Engineer: The target is a bacterial CarD-like/TRCF RNAP-interacting domain-containing protein.

Target sequence: MATKSKKVTDKYKPNQFVVHPHHGAAKVIRKVNKNVEIFVEGEPKSKRIQYFEIEVLLDGLTVMVPVENVDEVIRPVISKSAVSRKVFPIFKEKPEEAGTNWSRWYKVLTEKMTSGDIIQVAEVVRDLTHAQINKGISPALKRMLAKARMTLASEIACALEIDEEAAVDKISQYLPEEDPDDGL

Starting minibinder: QKFEFDIDDFGGDNEKLYKFFISQIEKFKSSLKILYKIQFTFLFYSELFSDKQFDEAMRLFRKFKKEAKQ

Analyst: All structures and binding effects here are computed predictions, not laboratory measurements.

Engineer: The first binder mutant combines p.Gln39Glu, p.Glu47Arg, p.Phe54Trp and p.Lys69Arg. Gln39 touches target Met150 and Gly183, Glu47 grazes target Arg143, Phe54 rests against that arginine, and Lys69 pairs with target Glu165. What happens?

Analyst: Predicted binding is essentially unchanged. Glu39 and Arg47 make no steady contact, Trp54 touches target Arg143 and Ala146, and Arg69 pairs with target Asp169. The binder shifts, losing backbone hydrogen bonds to Arg143 but gaining a salt bridge to target Glu164. Gains and losses may cancel, and the start remains the running best.

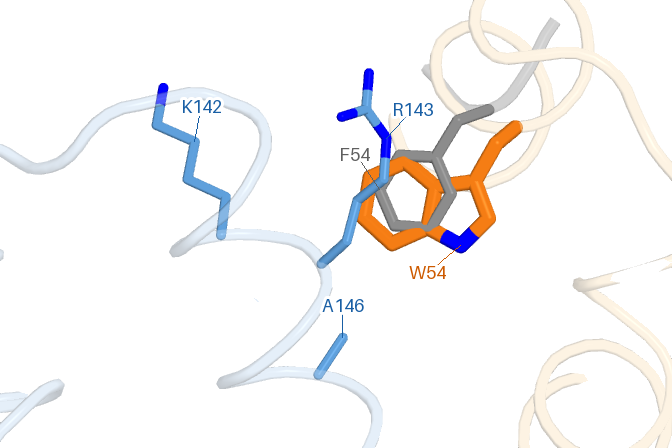
The p.Phe54Trp site, with the old side chain gray, the new one orange, and target Lys142, Arg143 and Ala146 blue. Dashes in these pictures mark polar contacts in a single prediction; some don't hold up in repeat predictions, and the text doesn't count them.

Engineer: What about p.Phe54Thr alone, replacing the helix 3 ring that lies against target Arg143?

Analyst: Computed binding stays about level. Thr54 still touches Arg143, and a shift again trades the backbone hydrogen bonds for contacts elsewhere. A large ring seems dispensable here.

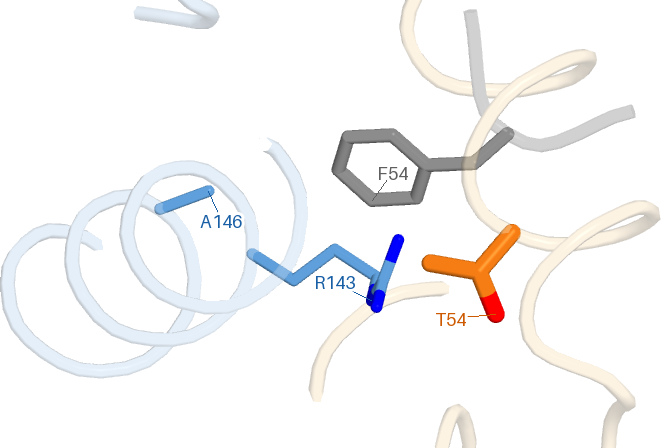
Binder p.Phe54Thr beside target Arg143 and Ala146.

Engineer: In helix 2, Leu43 nestles against target Ala146, Lys147 and Met150. How does p.Leu43Ser fare?

Analyst: Predicted binding is reduced. Ser43 reaches only Met150, and binder Gln39 loses its hydrogen bond to target Gly183. Small, polar serine probably cannot cover the nonpolar patch that leucine buries.

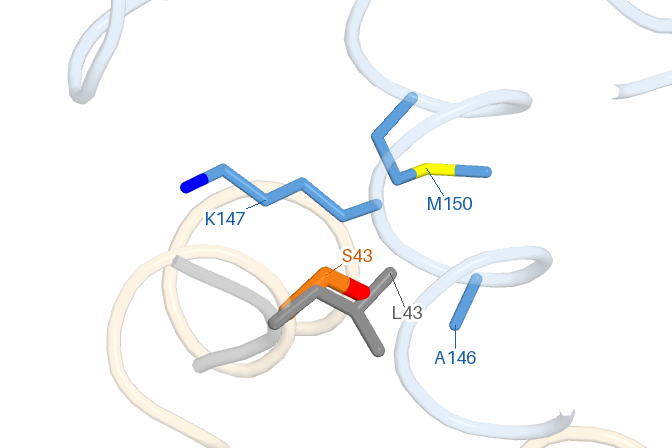
Binder p.Leu43Ser with target Ala146, Lys147 and Met150.

Engineer: One turn away, Phe40 contacts target Leu58, Met150 and Thr151. What does p.Phe40Asn do?

Analyst: It leaves predicted binding about the same and is not kept. Asn40 has no lasting contact, and binder Phe44 leaves target His22, while binder Lys69 gains a salt bridge to target Asp169. That might compensate, but the contacts do not clearly explain the tolerance.

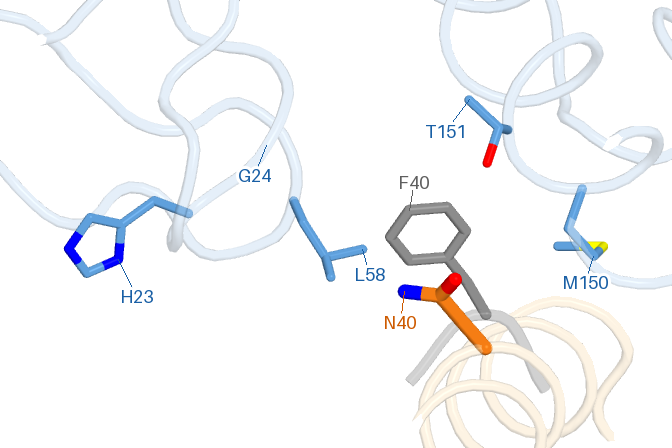
Binder p.Phe40Asn among target His23, Gly24, Leu58, Met150 and Thr151.

Engineer: Phe44, also in helix 2, leans on target His22. What does p.Phe44Asn do?

Analyst: Computed binding goes up, and this mutant becomes the running best. Asn44 hydrogen-bonds to target Lys147. A small amide plausibly suits this polar spot, between a histidine and a lysine, better than a hydrophobic ring does.

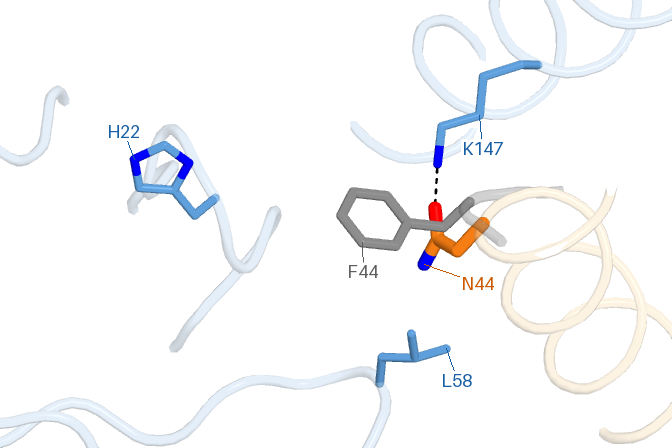
Binder p.Phe44Asn near target His22, Leu58 and Lys147.

Engineer: With Asn44 carried forward, consider p.Leu32Arg. This helix 2 leucine touches target Glu165.

Analyst: Computed binding goes down. Arg32 forms a salt bridge with Glu165, but binder Lys69 loses its packing against that glutamate. The two positive side chains may compete for one partner, so an added salt bridge need not be a net gain.

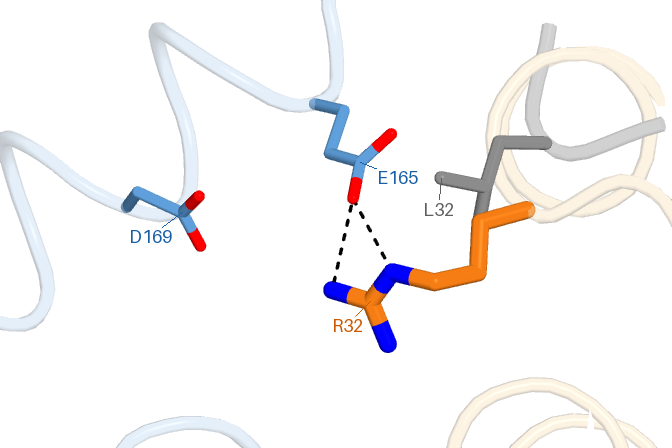
Binder p.Leu32Arg with target Glu165 and Asp169.

Engineer: Lys65 in helix 3 only brushes target Met150 and Leu184. What follows from p.Lys65Tyr?

Analyst: Predicted binding is reduced. Tyr65 finds no stable partner, so the contacts explain little. Removing a positive charge near the target's acidic tail could contribute.

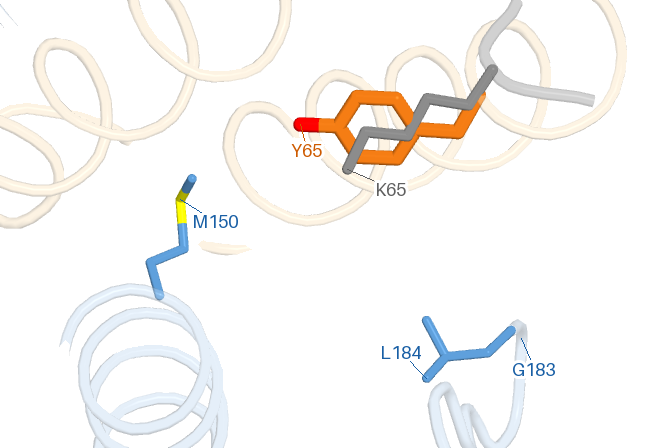
Binder p.Lys65Tyr near target Met150, Gly183 and Leu184.

Engineer: Asp51, at the start of helix 3, touches target Pro139 and forms a salt bridge with target Arg143. And p.Asp51Lys?

Analyst: Computed binding goes down sharply. Lys51 still touches Pro139, but the salt bridge is gone. Reversing the charge probably turns attraction into repulsion beside an arginine that also holds the binder's backbone.

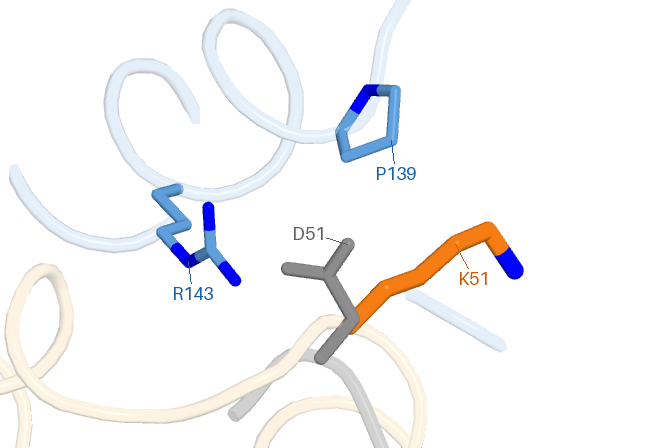
Binder p.Asp51Lys beside target Pro139 and Arg143.

Engineer: How about p.Gln39Glu by itself? In the running best, this helix 2 glutamine lies against target Met150.

Analyst: Predicted binding is reduced. Glu39 loses steady contact and the binder shifts, separating its Tyr36 from target Met150 and Glu164, and its Asn44 from target Lys147. A charge may be costly to bury against methionine. The earlier combination tolerates it, perhaps because the surrounding binder residues differ.

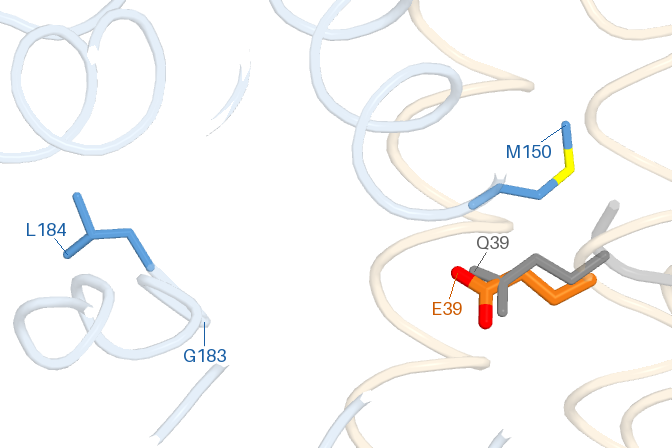
Binder p.Gln39Glu with target Met150, Gly183 and Leu184.

Engineer: Met58 in the binder's helix 3 lightly touches target Ala146, Asp182 and Gly183. What comes of p.Met58Asn?

Analyst: Computed binding goes down. Asn58 touches Asp182 and hydrogen-bonds to the backbone of target Asp181. However, binder Tyr36 leaves target Met150, Asn44 loses its hydrogen bond, and Lys69 stops packing against target Glu165. The new grip on the tail seems not to repay those losses.

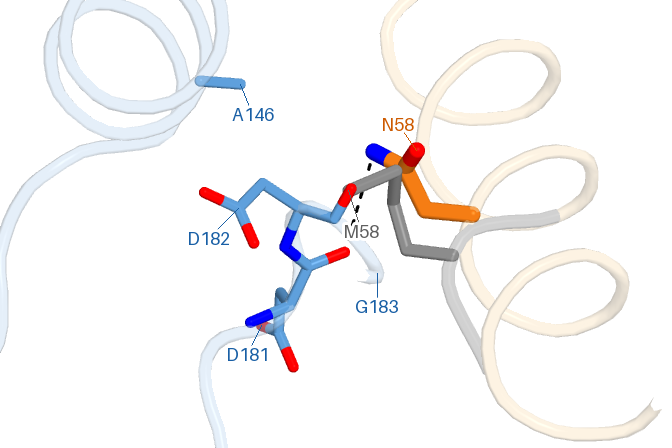
Binder p.Met58Asn among target Ala146, Asp181, Asp182 and Gly183.

Engineer: Take p.Phe40Met, p.Ser46Asp, p.Met58Tyr and p.Lys69Asn together. Phe40 touches target Leu58 and Met150, Ser46's backbone bonds to target Arg143, Met58 skims the target's tail, and Lys69 pairs with target Glu165.

Analyst: Predicted binding is greatly reduced. Met40 keeps both partners, Asp46 adds salt bridges to target Arg143 and Lys147, and Tyr58 meets target Leu184. Asn69 has no steady contact, and Asn44 loses its bond to Lys147. These losses may matter, but no single substitution can be blamed.

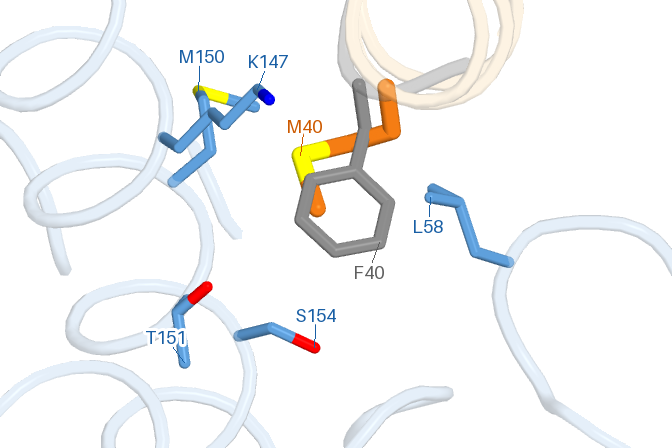
Binder p.Phe40Met with target Leu58, Lys147, Met150, Thr151 and Ser154.

Engineer: Back at binder Phe54, against target Arg143, what does p.Phe54Tyr give?

Analyst: Predicted binding is improved, so Tyr54 joins Asn44 in the running best. The ring still rests on Arg143. Elsewhere, binder Lys37 pairs with target Glu164, Gln39 reaches target Leu184, and Phe40 reaches target Ala153. Binder Asn44 and Phe49 lose their hydrogen bonds to the target, and Tyr36 leaves target Met150. The benefit may come from this rearrangement, since the hydroxyl has no evident partner.

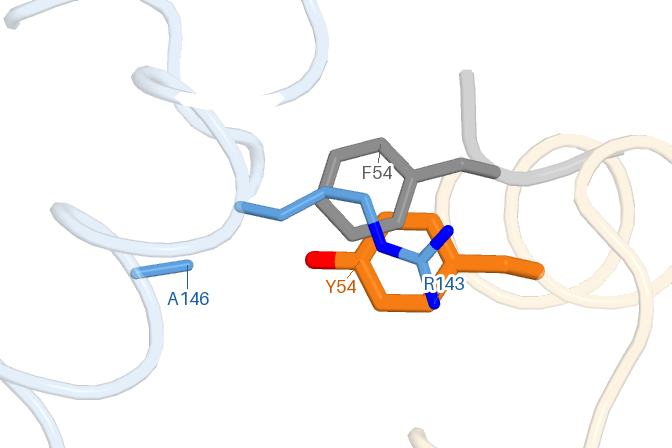
Binder p.Phe54Tyr beside target Arg143 and Ala146.

Engineer: Phe64 in helix 3 has no regular contact with the target. What does p.Phe64Tyr give?

Analyst: Predicted binding is effectively unchanged, and the running best stands. Tyr64 also stays clear of the target, presumably leaving its hydroxyl little to affect.

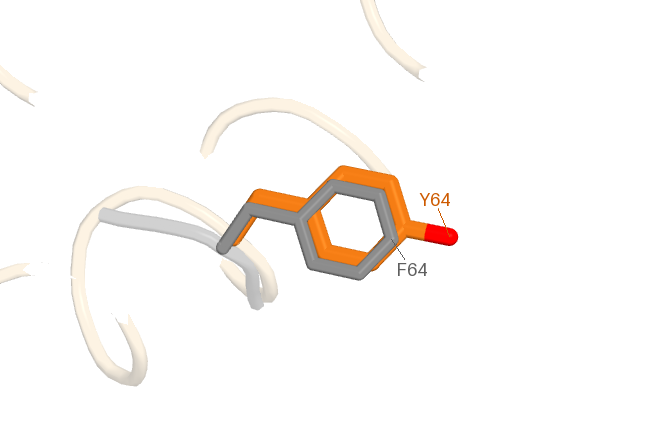
Binder p.Phe64Tyr, with no target residue near enough to draw.

Engineer: Now consider p.Tyr36Ile, p.Phe40Ile, p.Asp51Ala and p.Arg62His. Tyr36 touches target Glu165 and Val168, and Phe40 covers a patch including target Leu58 and Met150. Asp51 and Arg62 pair with target Arg143 and Asp181, respectively.

Analyst: Computed binding goes down steeply. The binder cannot be placed reliably, so its new contacts are unknown. Removing aromatic packing and salt bridges together probably strips away too much support, though the individual effects cannot be separated.

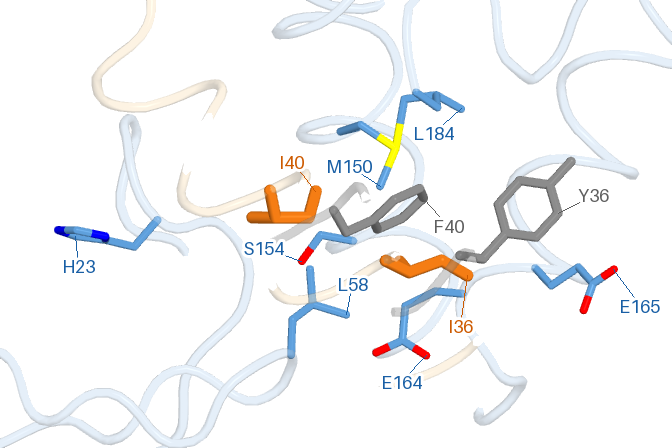
Binder p.Phe40Ile and p.Tyr36Ile with target His23, Leu58, Met150, Ser154, Glu164, Glu165 and Leu184.

Engineer: Now consider p.Lys37Ala, p.Tyr54Phe, p.Ala57Val and p.Phe64Tyr. Lys37 in helix 2 pairs with target Glu164, and Tyr54 rests on target Arg143. Ala57 and Phe64 in helix 3 lack steady target contacts.

Analyst: Computed binding goes up, making this the running best. Ala37 touches target Leu58, the restored Phe54 stays on Arg143, and Val57 and Tyr64 remain off the interface. The binder shifts: its Tyr36 hydrogen-bonds to target Glu165 and joins Gln39 against target Met150, while Gln39 and Phe40 shed some other contacts. The helices may sit more favorably, but no one substitution earns the credit.

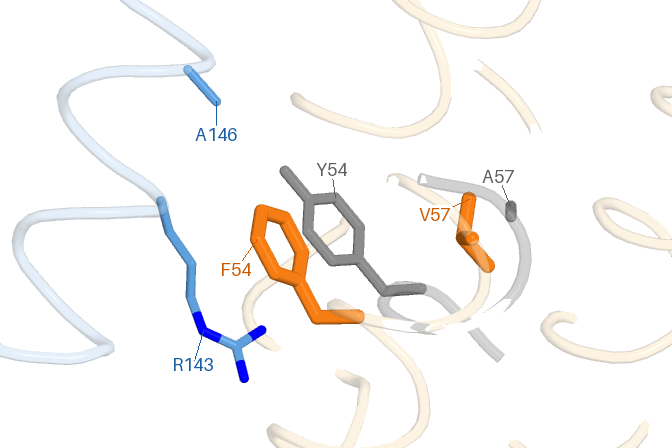
Binder p.Tyr54Phe and p.Ala57Val near target Arg143 and Ala146.

Engineer: Which design ranks highest overall?

Analyst: That last mutant, whose predicted binding is greatly improved over the start. It carries p.Lys37Ala, p.Phe44Asn, p.Ala57Val and p.Phe64Tyr.

Its sequence: QKFEFDIDDFGGDNEKLYKFFISQIEKFKSSLKILYAIQFTFLNYSELFSDKQFDEVMRLFRKYKKEAKQ

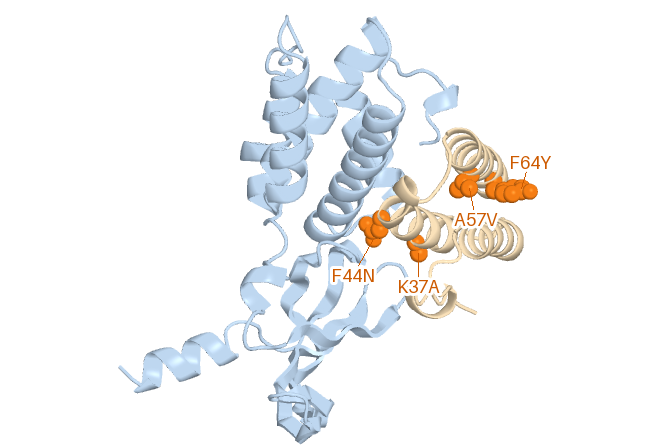
The final complex, with the target pale blue, the binder pale orange, and side chains that differ from the start as orange spheres.

Engineer: What does this target want from a binder?

Analyst: The predictions favor a helix that covers target Met150 and its neighbors with Tyr36, Gln39, Phe40 and Leu43. They prefer hydrophobic leucine to serine at binder position 43 and a neutral amide to an acid at 39, while 40 tolerates asparagine in the starting design. At 44 they favor a small polar amide facing target His22 and Lys147.

Around target Arg143, they favor acidic Asp51, whose charge reversal is the most damaging single substitution, supported by backbone hydrogen bonds from binder Ser46, Phe49 and Ser50. Position 54 accepts several side chains, with tyrosine ahead of phenylalanine when compared alone. Further along, basic Arg62 and Lys69 meet the target's tail and Glu165, respectively. Ala37, Val57 and Tyr64 are supported only as part of a group.

The predictions argue against lysine at 51, arginine at 32, asparagine at 58 and tyrosine at 65, and against assuming that a new polar contact helps without checking what it displaces.